# Side-chain replacements in a nanobody against GTP cyclohydrolase

The target was GTP cyclohydrolase from Undibacterium.

Target sequence: MHYFLILVNYIRPLSEVDSHLQAHRDFLKTHYDAGHFLMSGARHPRDGGVILAQAPDVDTVAQWMKHDPFSVASVAEYQIIQWQASMSAAGWPLPEQAV

Starting nanobody, numbered sequentially rather than by an antibody scheme: EVQLVESGGGVVQPGGSLRLSCAASGSISRIESMAWYRQAPGKQRELVALIIDPDETKSADSVKGRFTISRVNAKDTVYLQMNSLRPEDTALYYCYMSIFRNLRIRGYWGQGTLVTVSS

Structure prediction before any mutation:
């Protein structure tokens, strides 16, 4: 299992993006419930979002994101960044990754 | 560079059929989804049909039962079978593909193929 950052980049006006926002939140809930997504939120300025995820590989993450209502509606594009949590604050809620 | 090329448009009488095809070429790693959109004069572009996996499709209510989307993964090709065509189906039809490449998921559009339904 590896950590991923998913950068959600809006490519349409916010009014169009927002018309899909509830469906997007329902998609996120499915992946939170499955333990795939750990944290997410809007960027500032509001040109997209960030999702912190855990998955076996980048191809798995891409498979999930093809079902995102923002992707289905062509209102967002994505960049996927794999990273390793090698250091954390004491008592941080995310577990360190296994080697 | 990724390029999408549509074909199969034309003029057809009401009640007729057409089959649109779209092939992707260029530096393609993996196509995540394929779709057809249409735009009639003076209207916004709208989704006609989407295929994510061979058995996972969606279509607009206005075309359900008449249009069928399908894909051939080995050929990077998507088809739209259009049956029982109506004058209101007249539009420029665009191929769209969502492609995973270089750690990015991006959408690509074709140039469009015109479908005219008139008697």
């Amino acid at each position: 299992m590896h950590y991923f950052l998913i950068l959600v980049n809006y490519i349409r006006p916010l009014s169009e993006v927002d018309s899909h926002l509830q469906a997007h939140r329902d998609f996120l809930k499915t992946h939170y419930d499955a333990g795939h997504f750990l944290m997410s939120g809007a960027r500032h300025p509001r040109d997209g979002g960030v999702i912190l995820a855990q998955a076996p590989d980048v191809d798995t993450v891409a498979q999930w994101m093809k079902h995102d209502p923002f992707s289905v509606a062509s209102v967002a594009e994505y960049q996927i960044i794999q990273w390793q949590a090698s250091m954390s604050a004491a008592g941080w809620p995310l577990p360190e990754q296994a080697v | 560079e990724v390029q999408l090329v549509e074909s199969g448009g034309g003029v057809v009488q009401p009640g007729g059929s057409l089959r649109l095809s779209c092939a992707a070429s260029g530096s393609i790693s993996r196509i995540e989804s394929m779709a057809w959109y249409r735009q009639a004069p003076g209207k916004q572009r709208e989704l006609v049909a989407l295929i994510i996996d061979p058995d996972e499709t969606k279509s607009a209510d206005s075309v359900k039962g008449r249009f069928t989307i399908s894909r051939v993964n080995a050929k990077d090709t998507v088809y739209l079978q259009m049956n029982s065509l109506r004058p209101e189906d007249t539009a420029l039809y665009y191929c769209y593909m969502s492609i995973f490449r270089n750690l990015r998921i991006r959408g690509y559009w074709g140039q469009g193929t015109l479908v005219t339904v008139s008697s």

All structures and changes in binding were predicted by computation, and none was confirmed by measurement.

1. The R30N/R106G variant, built with the starting design as the template, was predicted to bind neither more strongly nor more weakly. In CDR1, Arg30 had formed a salt bridge and a hydrogen bond with target Asp59, which Asn30 only grazed. In CDR3, Gly106 gave up most of the contact with target Glu77. Neither arginine seemed essential, despite their acidic partners. The template was kept.

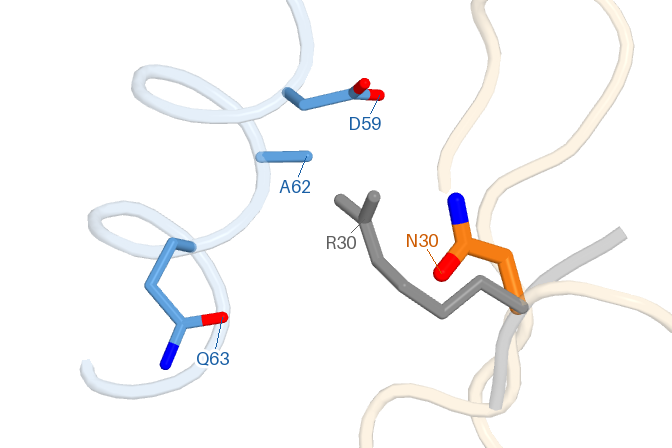
R30N near target Asp59, Ala62 and Gln63, with the old side chain in gray, the new one in orange and target residues in blue. Only one of the repeated predictions is pictured each time, with dashes for its possible hydrogen bonds; a bond that most other predictions lack is treated as absent in the text.

2. Once I105Y was in the sequence, predicted affinity was far lower. Binder Ile105 had rested against target Ala62, Met65 and Tyr78, sharing a backbone hydrogen bond with Tyr78. The variant could not be placed reliably on the target and was dropped. A phenol ring was probably too large for this hydrophobic site.

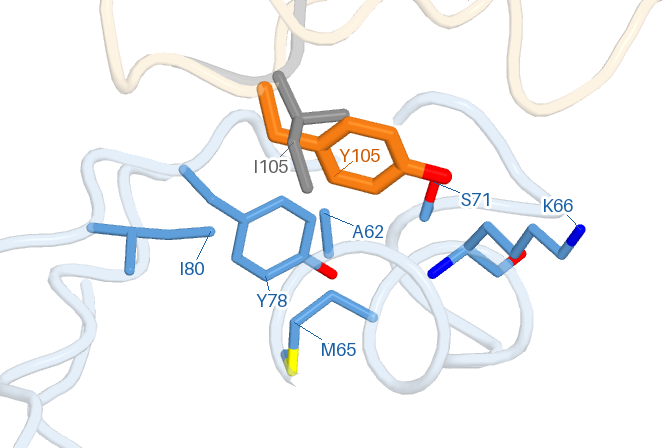
I105Y among target Ala62, Met65, Tyr78 and Ile80.

3. In the model, R30K/Y96Q/F100R/R104H left the interface about as strong as before. Lys30 lost hold of target Asp59, while Arg100 took up a salt bridge to it in place of the phenylalanine's packing against target Val58 and Ala62. Gln96 scarcely reached target Ser74, and His104 lay against target Gln79 without the arginine's hydrogen bond. Gains and losses may have cancelled, and the template stayed.

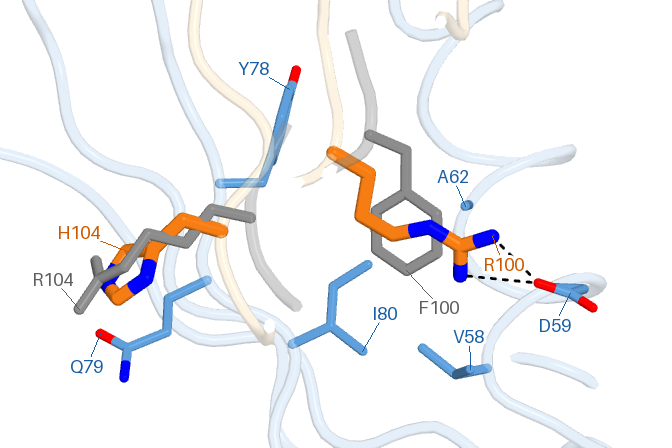
F100R and R104H with target Val58, Asp59, Ala62 and Gln79.

4. The E32P/F100I variant was expected to bind far more weakly than the template. Glu32 had leaned on target Lys66, and Phe100 on target Val58 and Ala62, but no dependable arrangement emerged for the variant, which was set aside. Proline restricts the backbone and isoleucine branches close to it, so either could have distorted its loop.

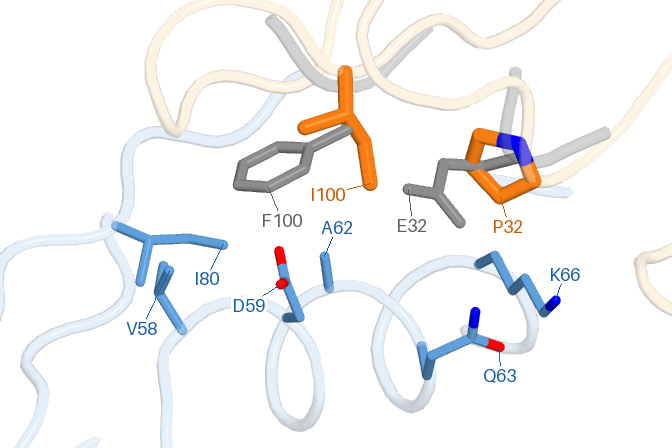
E32P and F100I laid onto the earlier design's pose, near target Val58, Ala62 and Lys66.

5. Built from the template, L50K/S98N/R104L/R106A was predicted to be much the weaker binder. Lys50 traded the leucine's packing against target Val72 for hydrogen bonds to that residue's backbone and to target Ser74, and Asn98 bonded to target Ser71. Leu104 and Ala106 still met target Gln79 and Glu77, respectively, though the hydrogen bond to Gln79 was gone. The new bonds may not have repaid the cost of partly burying a lysine, but no single replacement could be blamed. None was kept.

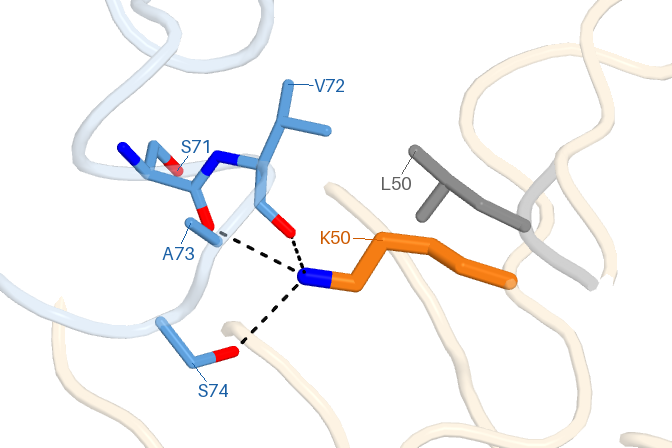
L50K beside target Ser71, Val72 and Ser74.

6. With L103Y in the sequence, computed affinity was higher. Tyr103 preserved the leucine's contact with target Val58 and its backbone hydrogen bond with target Ile80, and added packing against Ile80. The broader ring probably covered this hydrophobic patch more fully. The variant became the template.

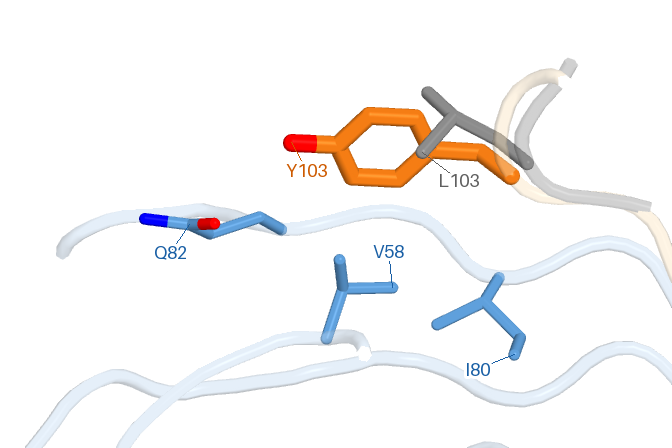
L103Y with target Val58, Ile80 and Gln82.

7. The model indicated that R30Y/S98T/R106F/G107L greatly weakened the interface. Tyr30 lost the salt bridge to target Asp59, Phe106 only brushed target Glu77, and Thr98 remained as marginal to target Ser71 as the serine had been. Leu107 kept the glycine's backbone hydrogen bond to target Glu77 and pressed against target Ile11, Ser74, Ala76 and Glu77. The trial could not separate the four effects, and the template stood.

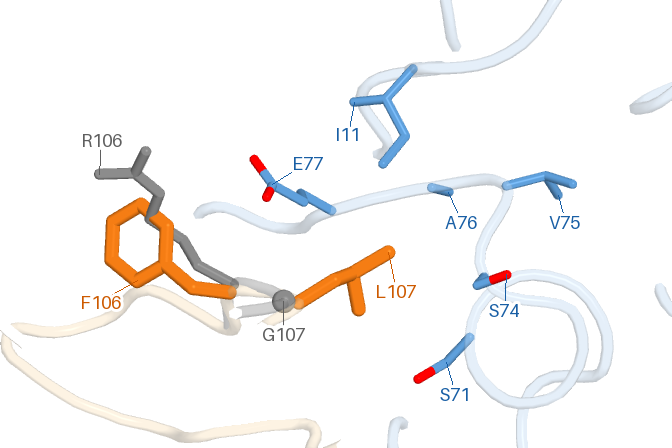
R106F and G107L near target Ile11, Ser74, Ala76 and Glu77.

8. The S98R/F100L variant was expected to bind more strongly than the template. Where Ser98 had hardly reached target Ser71, Arg98 lay along it, hydrogen-bonded to it and also bonded to the backbone of target Ala76. Leu100 kept contact with target Ala62 but lost Val58. The arginine's reach and multiple hydrogen-bond donors seemed the likelier source of the gain, although it was not tested alone here. Both replacements entered the template.

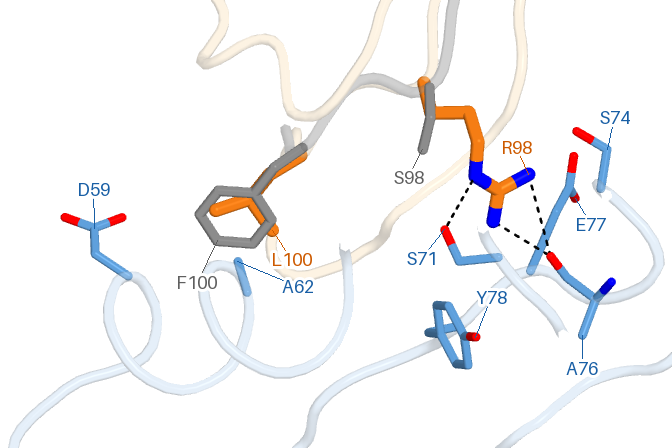
S98R and F100L with target Ala62, Ser71 and Ala76.

9. The N102D variant, made from this template, was computed to be neither the stronger nor the weaker binder. Neither Asn102 nor Asp102 made a lasting contact with the target, which probably explained why the added charge mattered so little. Asn102 was retained.

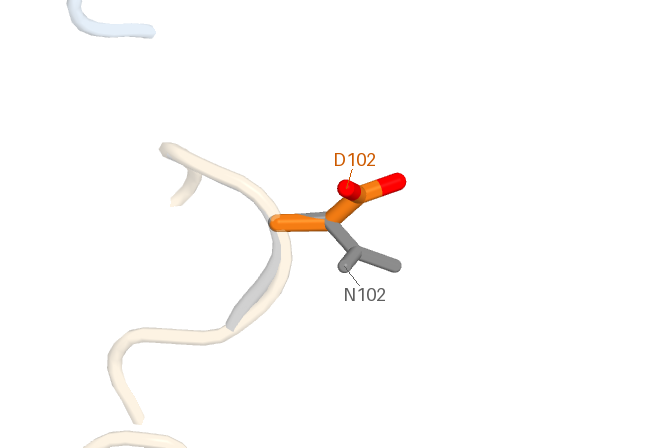
N102D, with no target residue close enough to be drawn.

10. Once G107L was introduced alone, predicted affinity fell sharply. The backbone hydrogen bond to target Glu77 survived, and the leucine added packing against target Ile11 and Glu77, while binder Tyr96 lost its packing against target Ser74. A branched hydrophobic group might sit poorly beside a carboxylate, but the contacts did not clearly explain so large a loss. Gly107 stayed.

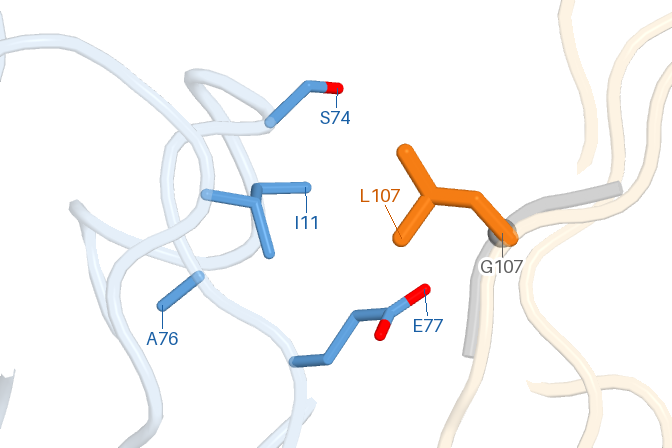
G107L beside target Ile11, Ser74, Ala76 and Glu77.

11. According to the model, R98A/Y103F weakened the interface severely. Ala98 lost all of the arginine's contacts with target Ser71 and Ala76, and binder Tyr96 lost a hydrogen bond to target Ser74. Phe103 reproduced the tyrosine's contacts with target Val58 and Ile80. This pointed to the missing arginine, without excluding a role for the tyrosine hydroxyl. The template was unchanged.

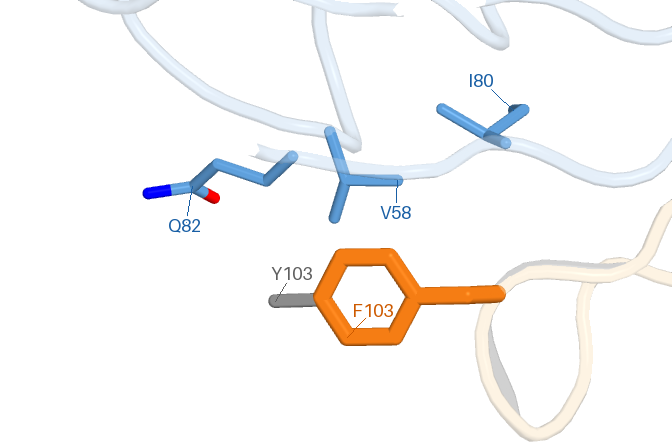
Y103F with target Val58, Ile80 and Gln82.

12. The R30D/L100F variant was expected to bind on par with the template. Asp30 gave up the salt bridge to target Asp59 and found no other steady partner, while Phe100 held target Ala62 and regained Val58. Either the changes offset each other or both mattered little. Neither was carried forward.

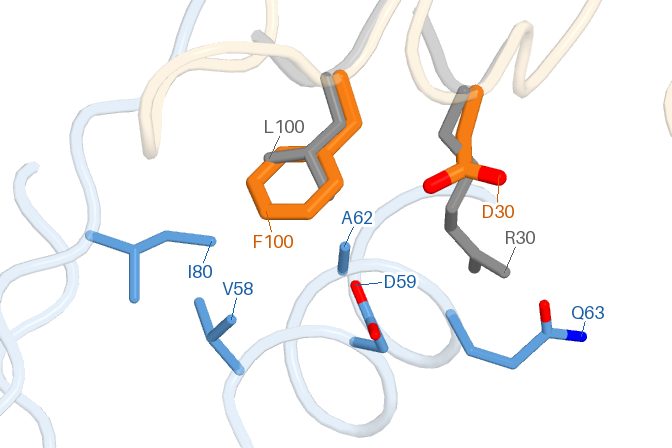
R30D and L100F near target Val58, Asp59 and Ala62.

13. Made from the same template, R30L/E32L/E56D/T57I was predicted to be the stronger binder. Leu30 exchanged the salt bridge with target Asp59 for packing against target Gln63, and Leu32 spanned target Ala62 and Lys66, where the glutamate had met only Ala62. In CDR2, the shorter Asp56 lost the hydrogen bond to target His67, but binder Asp53 picked one up. Ile57, like the threonine, made no steady contact, and binder Leu100 now reached target Val58. Better nonpolar coverage of the target helix was a plausible cause, though no replacement was isolated. All four joined the template.

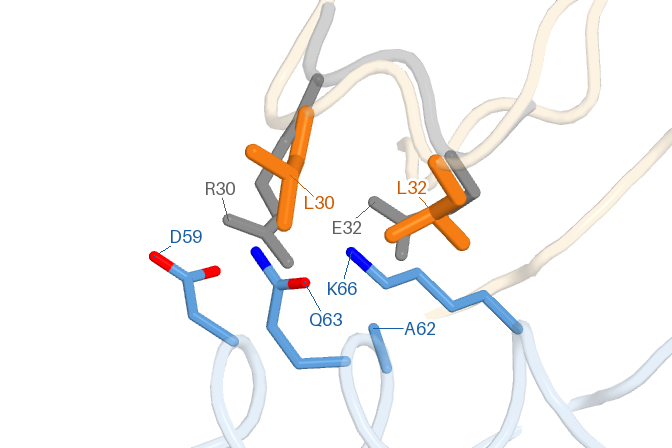
R30L and E32L with target Asp59, Ala62, Gln63 and Lys66.

14. With R98N in place, modelled affinity was lower. Asn98 still hydrogen-bonded to target Ser71 but no longer packed against it or reached the backbone of target Ala76. Among other shifts, binder Gly107 lost its bond to target Glu77. This single replacement suggested that a short polar side chain could do only part of the arginine's job, and Arg98 remained.

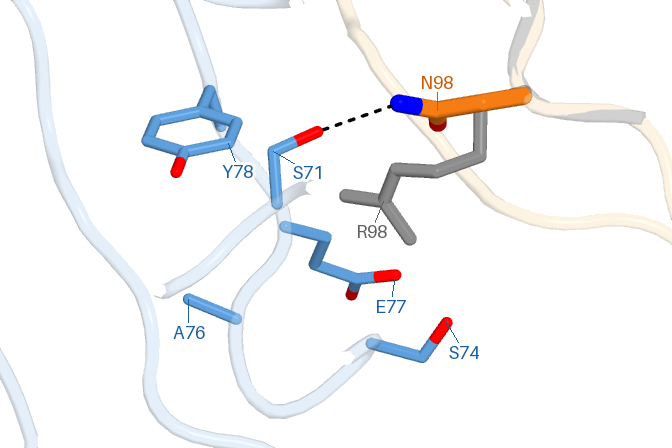
R98N near target Ser71, Ser74, Ala76 and Glu77.

15. In the model, G107E left the strength of the interface essentially intact. Glu107 kept the backbone hydrogen bond to target Glu77 and gained packing against target Ile11, at the price of bringing two like charges together. Binder Tyr96 lost its packing against target Ser74, as it had with Leu107, so neither that loss nor the mere presence of a side chain explained the leucine's result. Perhaps the flexible, polar glutamate was more easily accommodated. The template kept glycine.

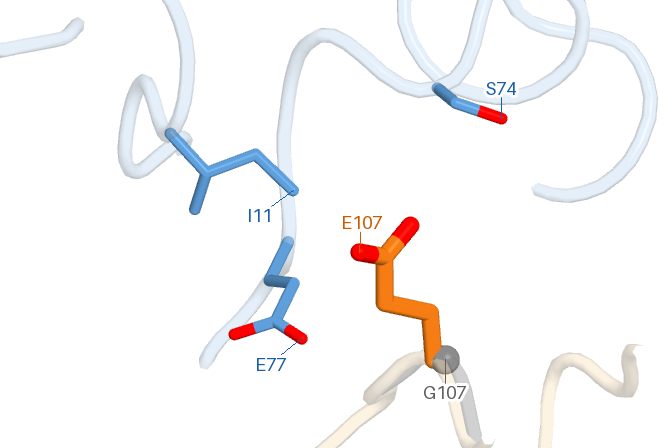
G107E beside target Ile11, Ser74 and Glu77.

16. The I52L/D56H/Y96F/R106H variant was expected to bind more weakly than the template. Leu52 drew back from target Lys66, and Phe96, lacking the hydroxyl, lost the hydrogen bond and most of the contact with target Ser74. His56 settled against target His67 and His106 stayed on target Glu77, but binder Asp53 lost its bonds to target Lys66 and His67, and binder Lys58 left target Val72. The disturbed CDR2 contacts and the missing hydroxyl could both have contributed. The variant was not kept.

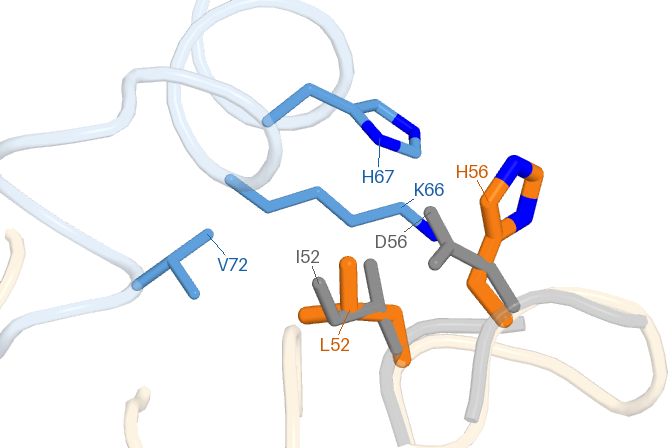
I52L and D56H with target Lys66, His67 and Val72.

The best design was the template from trial 13, carrying R30L/E32L/E56D/T57I/S98R/F100L/L103Y. It was predicted to bind far better than the starting nanobody, with a confidently modelled interface.

Final sequence: EVQLVESGGGVVQPGGSLRLSCAASGSISLILSMAWYRQAPGKQRELVALIIDPDDIKSADSVKGRFTISRVNAKDTVYLQMNSLRPEDTALYYCYMRILRNYRIRGYWGQGTLVTVSS

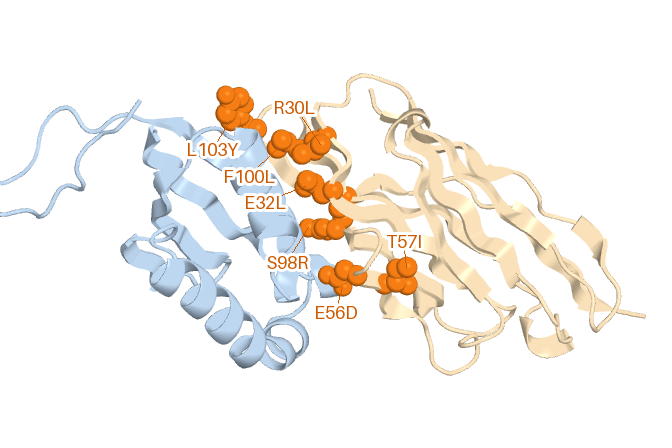
The final complex, with the target in pale blue, the binder in pale orange and side chains that differ from the start as orange spheres.

The predictions favored a binder whose CDR3 ran along the target strand, with backbone hydrogen bonds from binder positions 103, 105 and 107 to target Ile80, Tyr78 and Glu77. On that frame they preferred tyrosine over leucine at 103, a compact isoleucine at 105, and a long arginine at 98 to bridge target Ser71 and Ala76. Against the target helix, leucines at binder positions 30, 32 and 100 did well, although each arrived with other replacements, and a salt bridge to target Asp59 appeared dispensable. Binder Ile52, Asp53 and Tyr96 seemed worth keeping for their contacts with target Lys66, His67 and Ser74.

The clearest things to avoid in the binder were tyrosine at 105, leucine at 107 and a shorter side chain at 98. Proline at 32 and lysine at 50 were suspect, but only from combined replacements. Added contacts did not reliably improve predicted binding: the predictions favored nonpolar side chains over target Val58, Ala62 and Ile80, and long-reaching hydrogen-bond donors around target Ser71 and Ala76.